# Shaping a nanobody against adenine phosphoribosyltransferase

The target is a bacterial adenine phosphoribosyltransferase.

Target sequence: MAKHHPSLKDRINDSIRTIKDFPKKGIDFKDITTFLQNGVLFSKYIDFLAARYAHFHLDYVLGIESRGFIFASALAYKLQCGFVPIRKKGKLPGKTIEQSYALEYGSDIVEIHVDAFHGAKDAKVVILDDLLATGGTAAAALKLVNALQGKCIECSFLMNLSEFDSLESKQEFLKVAKVFSLLEC

Starting nanobody, numbered sequentially along the chain: QVQLVESGGGSVQPGGSLRLSCVVSGYEGPIYSVGWFRQVPGKGLEWVSGIRWSSGRTYYADSVKGRFTISQDNAKNTVYLQMNSLKPEDTAMYYCAAAIYVDTPDRARLYWGKGTQVTVSS

Computed backbone of the complex, before any changes:
């Protein structure tokens, strides 16, 4: 039965295209470009996040490279707080702390600047990315925040891929993080 | 490969003391810092204390200041957390974490231990 008044959640979900067998056979890639191109939907998503986090008085919004930068910078602007990038190994200049995480095909590494919170203790932050799959990248990002003595209020995602919920890595991440996802895929 | 091994956890009555140890091994670059974190089941990870390796400067969360003392033994590559005047709210899994320089002088890599349980109850 077709919906007469689709929710914001449904409209965002319908705007995201799936590209089969990209970048490898058997992978259904969620391409958020079509969602991002819809300024009304993009703005409403950012407004939703801003309303969700307004009460915490965040010091920073952290974005995981590279699609997390899009949401985190927009939210940081809306909340009038700082934006801090978490990037792949070697992308940040200056002094960094890095954390590795396991991938299906090896491992990868993310970094944060040692001075990301300007020496503040208990800086209140949220970590944003577009997709929660295995939890590896997000768990690594959270460890970096903890190492800088930040208080991560929540890890927030546009989409959760529930097919990975049984993976040990994701289960361990969910034990140490409060997680929000707008879409369940 | 880098390993962090915690020990010294256990059960103790309120007001008691425990000493945690963290042995850091398998590293090639110098240690930047070592710290202790703790977690109560179902809650987030809380930073407890840290020590800057080269200077020996120590840091403490407000909840443990005056009760906990972090120290280092460079000859044994070990960090200690002396926990005095323990309270039931100190019950948690305690994790050691170390930031250790890798191939470049501007990059430290963060490593974690598997944890040791501390239980404070009557």

All the structures and changes in binding described here come from prediction, not measurement.

## CDR3 and the target's strand

What does D106T, in the binder's CDR3, do to the starting design?

Prediction: The mutant is a poorer predicted binder. In the parent, Asp106 lies against the target's Gly94 and Lys95, forms a salt bridge with that lysine, and makes a backbone hydrogen bond with Thr96. Neutral threonine cannot keep the charge pairing, which may be why the mutant has no reliable placement on the target.

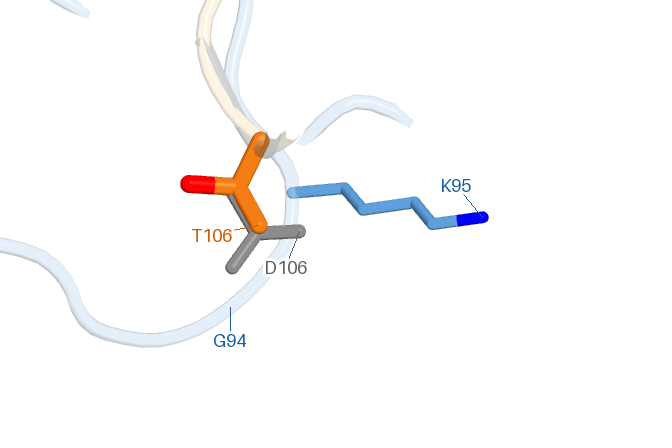
D106T beside the target's Gly94 and Lys95, with the old side chain gray, the new one orange and target residues blue. These views use one predicted model apiece and draw its polar contacts as dashes; the description keeps to bonds found in a majority of the models.

How does the parent respond to R52Y in CDR2 together with R107K in CDR3?

Prediction: It becomes less likely to bind, by the model. Arg52 has no steady contact with the target, while Arg107 rests against the target's Glu98 and Glu111 and forms salt bridges with both. Lysine keeps the charge but lacks arginine's broad guanidinium group. No dependable complex emerges, and neither substitution can be singled out.

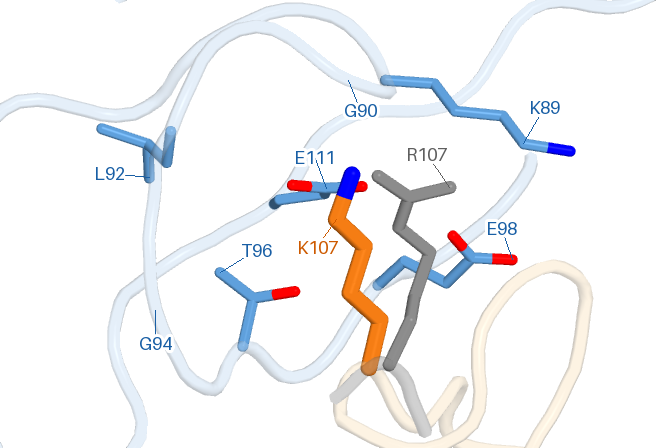
R107K among the target's Thr96, Glu98 and Glu111.

What about G29S in CDR1, paired with A108L in CDR3?

Prediction: Predicted affinity decreases. Gly29 makes no lasting target contact. Ala108 hydrogen-bonds through its backbone to the target's Thr96 and Glu98, as neighboring strands do in a sheet. Leucine adds bulk to this pairing and serine restricts a flexible loop position, but the mutant's placement is too uncertain to show which matters.

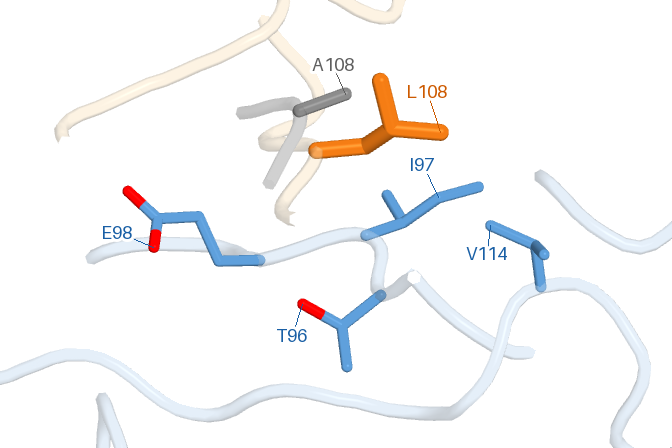
A108L near the target's Thr96, Ile97 and Glu98.

What happens with A108I alone?

Prediction: The modelled interface deteriorates. Isoleucine generally suits strands and could in principle keep alanine's backbone bonds, yet the model cannot settle on a bound arrangement. The parent's contacts do not explain this.

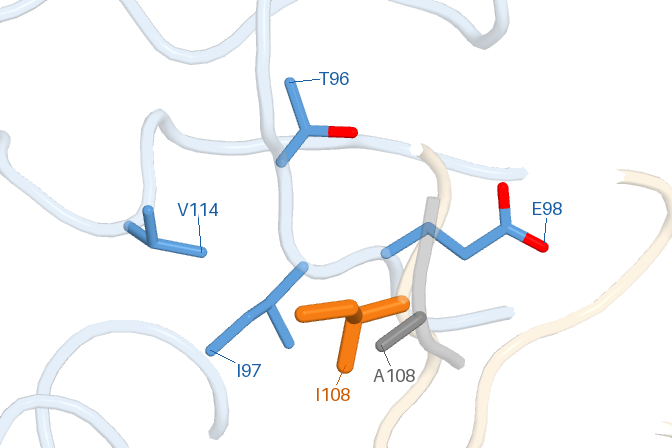
A108I with the target's Thr96, Ile97, Glu98 and Val114.

And A108L alone?

Prediction: This substitution is predicted to diminish binding. The pairing with the target's Thr96 and Glu98 is no longer modelled reliably, so leucine is unfavorable here even without G29S. In this parent, neither larger hydrophobic residue matches alanine.

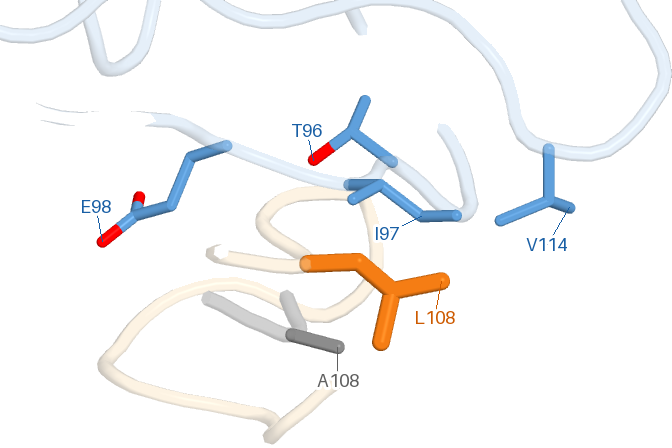
A108L with the target's Thr96, Ile97, Glu98 and Val114.

What follows when D106T and A108L are combined?

Prediction: The modelled interface improves, and this mutant becomes the parent. Thr106 gives up the salt bridge and the contact with the target's Gly94, but still touches Lys95 and keeps the backbone bond to Thr96. Leu108 preserves alanine's backbone bonds and adds a hydrophobic contact with the target's Ile97. The binder's Arg107 stops lying against the target's Glu111, although their salt bridge survives.

Each substitution was unfavorable alone, so the gain belongs to the pair. Perhaps threonine, which favors an extended backbone, helps set the strand so that leucine can reach the target's Ile97.

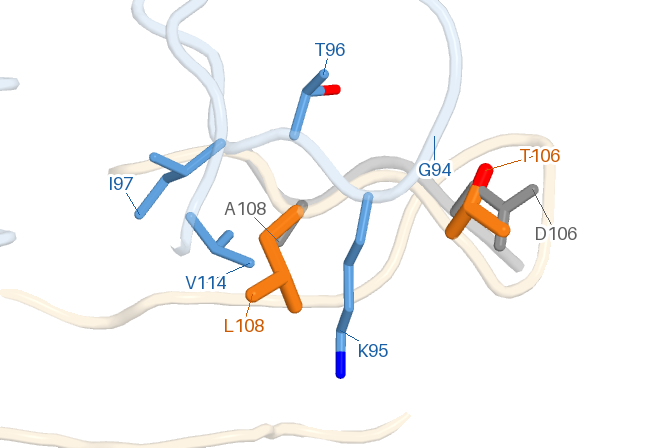
D106T and A108L along the target's Gly94, Lys95, Thr96 and Ile97.

## Around the target's Lys89, Glu98 and Glu111

What is the effect of V102W, earlier in CDR3?

Prediction: Predicted affinity decreases sharply. Val102 only grazes the target's Lys89 and Glu98. Tryptophan's large, rigid ring may crowd these charged residues or distort the loop, though no reliable complex is available to confirm it.

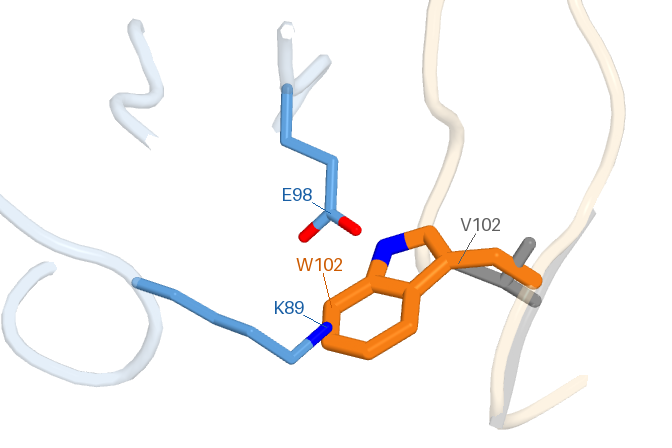
V102W near the target's Lys89 and Glu98.

How do the CDR3 substitutions T106S and R109A fare together?

Prediction: The mutant is much less likely to bind, by the model, and finds no settled position. Serine removes a methyl group from Thr106, which touches the target's Lys95. Arg109 lies along the target's Glu98 and forms a salt bridge with it, despite the like charge of the target's Lys89 nearby. Alanine removes that repulsion but also the attraction. Either substitution could contribute.

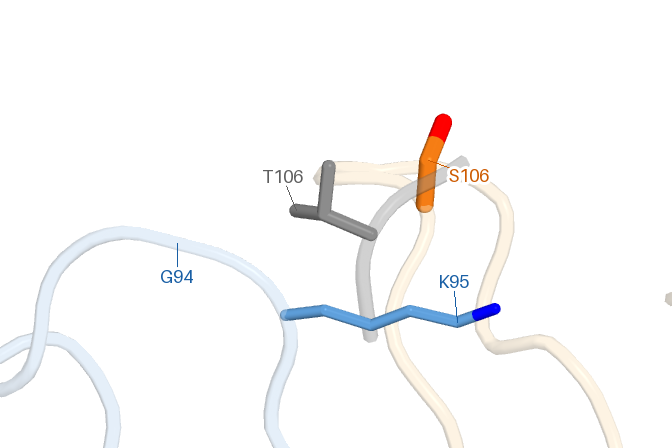
T106S beside the target's Gly94 and Lys95.

What if three consecutive CDR3 residues change, with L108Y, R109N and L110F?

Prediction: The modelled interface deteriorates severely, leaving no trustworthy arrangement. In the parent, both leucines touch the target's Ile97 and bond to its strand through their backbones, and Leu110 also reaches Lys143 and Ala147 on a target helix. Aromatic rings may fit these spaces poorly, while asparagine removes the charge facing the target's Glu98. These effects cannot be separated here.

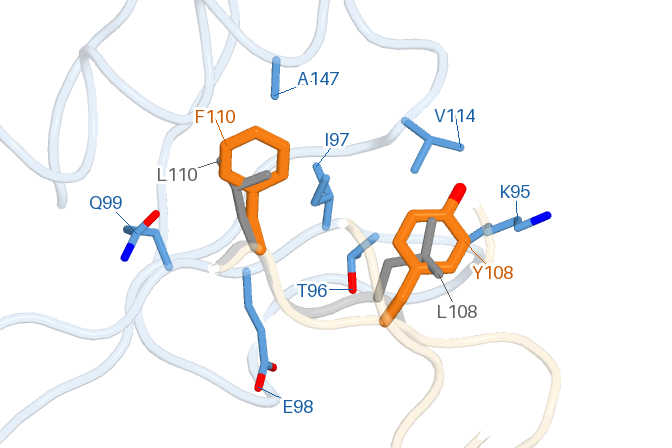
L108Y and L110F near the target's Ile97, Gln99, Val114 and Ala147.

What does R109N do by itself?

Prediction: It makes a far poorer predicted binder, with no stable placement. Asparagine can hydrogen-bond, but it is short and neutral, so it cannot replace the salt bridge to the target's Glu98. That attraction apparently outweighs any repulsion from the target's Lys89. This substitution is enough for a large loss without the aromatic neighbors.

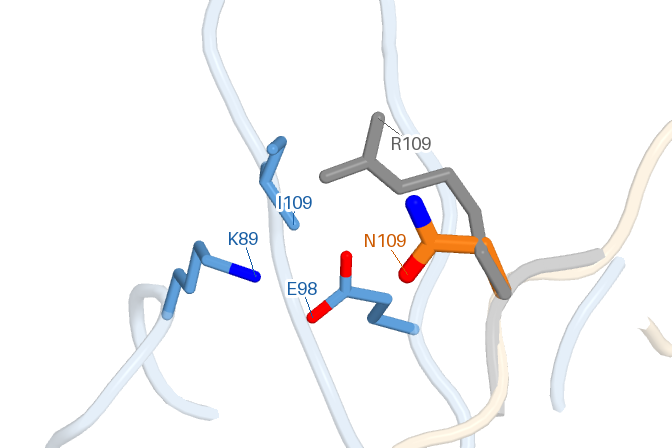
R109N near the target's Lys89, Glu98 and Ile109.

Where do Y101Q and R107M, both in CDR3, take the design?

Prediction: The pair is predicted to diminish binding greatly, and the bound geometry becomes uncertain. Tyr101 only brushes the target's Lys95, whereas Arg107 has a salt bridge with the target's Glu111. Methionine offers length without charge, making that bridge a plausible cause, although replacing the tyrosine ring could also disturb the loop.

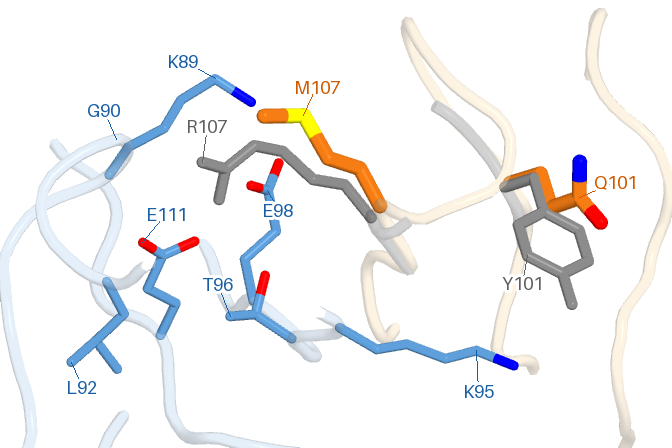
Y101Q and R107M with the target's Lys95, Glu98 and Glu111.

What comes of R52Y in CDR2 with T104G and R107K in CDR3?

Prediction: Predicted affinity increases, and all three substitutions pass into the new parent. Lys107 keeps the salt bridge to the target's Glu111. Positions 52 and 104 have no steady target contact before or after. Elsewhere, the binder's framework residue Leu45 gains a backbone hydrogen bond with the target's Val176.

R52Y and R107K were unfavorable together in the starting design, but now Gly104, Thr106 and Leu108 accompany them. Glycine may let CDR3 bend more comfortably, yet no mutant isolates its contribution.

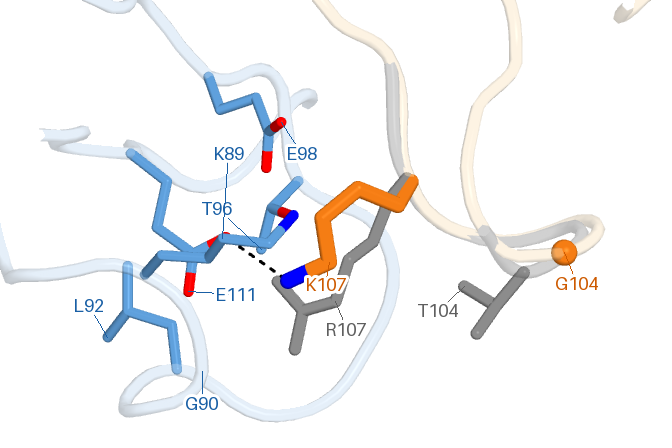
T104G and R107K with the target's Lys89, Thr96, Glu98 and Glu111.

How does this parent take R109L?

Prediction: The modelled interface deteriorates markedly, and the nanobody has no clear position. Leucine could supply some of arginine's nonpolar contact with the target's Glu98, but not the salt bridge. With both polar and hydrophobic neutral replacements faring badly, a long, positive side chain seems to be what counts.

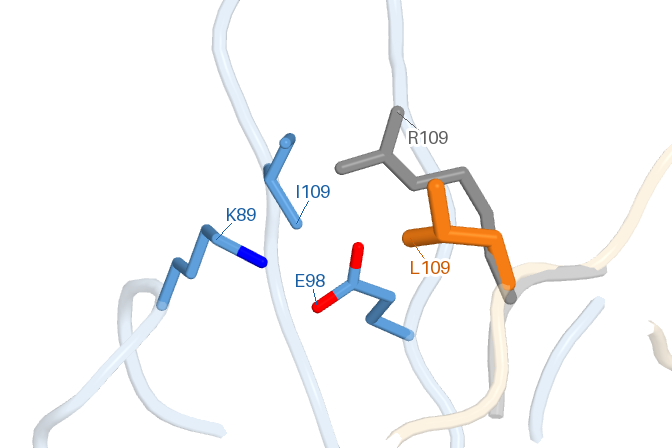
R109L near the target's Lys89, Glu98 and Ile109.

And what about K107A?

Prediction: By the model, this mutant is far less likely to bind. Alanine removes the reach and charge with which Lys107 pairs with the target's Glu111, and no convincing complex forms. Arginine and lysine have each served here, suggesting that their shared positive charge matters.

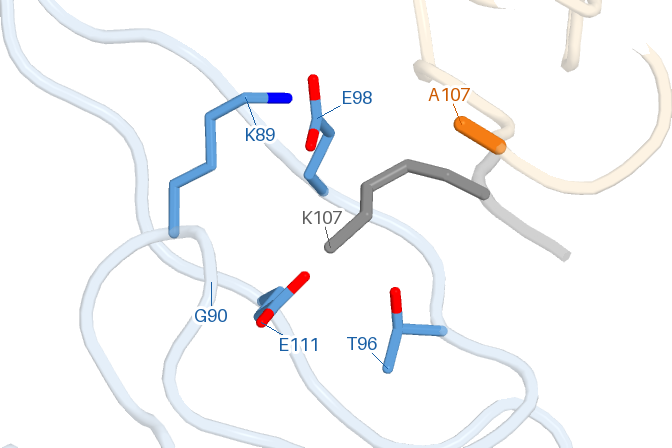
K107A with the target's Thr96, Glu98 and Glu111.

## The middle of CDR3 and its flank

What results from K107N, L108N and R109T together?

Prediction: Predicted affinity decreases steeply, with no well-defined complex. These small polar residues give up the salt bridges to the target's Glu111 and Glu98, along with the hydrophobic side chain against its Ile97. Hydrogen-bonding groups alone seem a poor replacement, though the loss cannot be divided among them.

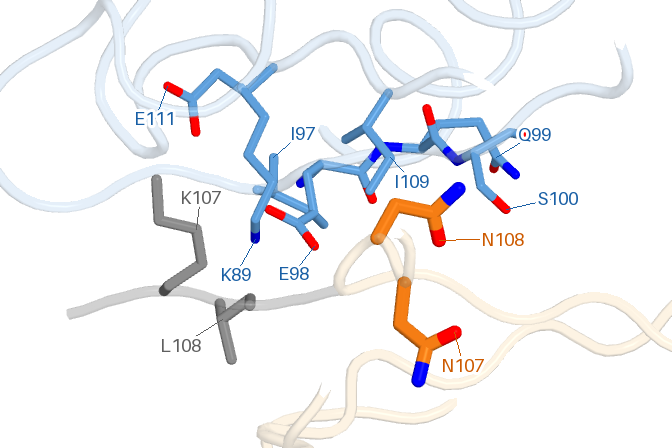
K107N and L108N near the target's Ile97, Glu98 and Glu111.

How do D103E, L108F and L110I play out in CDR3?

Prediction: The result is a much poorer predicted binder that lacks a reliable placement. Asp103 forms a salt bridge with the target's Lys89 while sitting close to its negatively charged Glu98, and glutamate would push the same charge farther out. Phenylalanine and isoleucine keep positions 108 and 110 hydrophobic but alter their shapes against the target's Ile97. Keeping the chemical class is not enough in this combination.

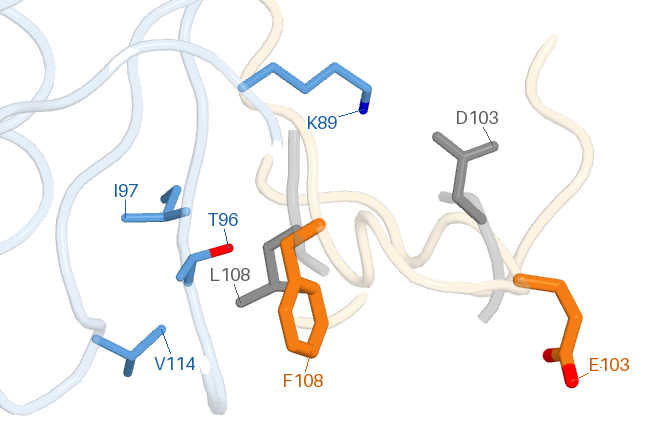
D103E and L108F with the target's Lys89, Thr96, Ile97 and Val114.

What does V102I, in the same loop, change?

Prediction: It is predicted to boost binding greatly, and is carried forward. Val102 makes only glancing contact with the target's Glu98, and Ile102 lightly touches both Glu98 and Lys89. The binder's Asp103 loses its salt bridge with the target's Lys89, but also its unfavorable closeness to Glu98. In CDR2, Tyr59 gains a hydrogen bond to the target's Gln149.

The faint direct contacts hardly explain so large a gain. One extra carbon may adjust the loop and the nanobody's seating, where tryptophan was perhaps too bulky.

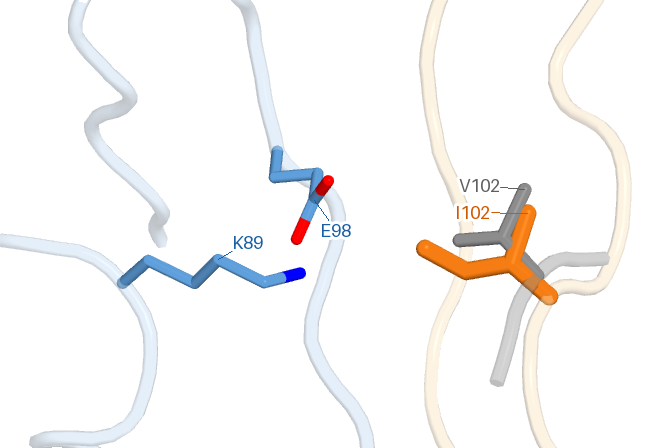
V102I near the target's Lys89 and Glu98.

## The whole interface

The best design overall carries R52Y, V102I, T104G, D106T, R107K and A108L. It is a far better predicted binder than the starting nanobody, and its interface is modelled with confidence.

Final sequence: QVQLVESGGGSVQPGGSLRLSCVVSGYEGPIYSVGWFRQVPGKGLEWVSGIYWSSGRTYYADSVKGRFTISQDNAKNTVYLQMNSLKPEDTAMYYCAAAIYIDGPTKLRLYWGKGTQVTVSS

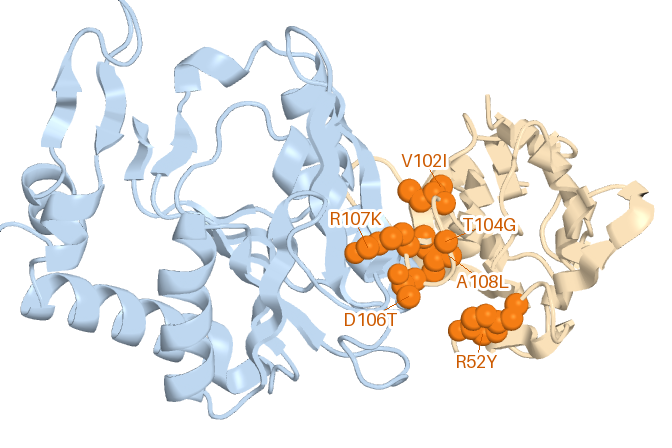
The final complex, with the target pale blue, the binder pale orange and side chains that differ from the start as orange spheres.

The predictions favor a CDR3 that pairs with the target's strand, using the backbones of binder positions 106, 108 and 110 to bond with the target's Thr96 and Glu98. Threonine at 106 and leucine at 108 are favored as a pair. Leu108 and Leu110 cover the target's Ile97, with Leu110 extending to Lys143 and Ala147.

Between these positions, the model prefers long, positive side chains: lysine or arginine at 107 for the target's Glu111, and arginine at 109 for its Glu98. At 102 it prefers a moderately sized, branched residue, with isoleucine the best tried.

The rest of the modelled interface was never substituted directly. The binder's Phe37, Gln39 and Leu45 meet the target around Asn146 and Val176, and its Trp112 meets Gln99 and Lys143. The binder's Trp47 and Tyr59 engage the target's Gln149, while Asp62 pairs with the target's Lys121.

The predictions argue against neutral residues at binder positions 107 and 109 and against tryptophan at 102. Aromatics at 108 or 110 also look unpromising, though they appeared only alongside other substitutions. Finally, the results favor judging CDR3 substitutions in combination, since residues that lower predicted affinity separately can raise it together.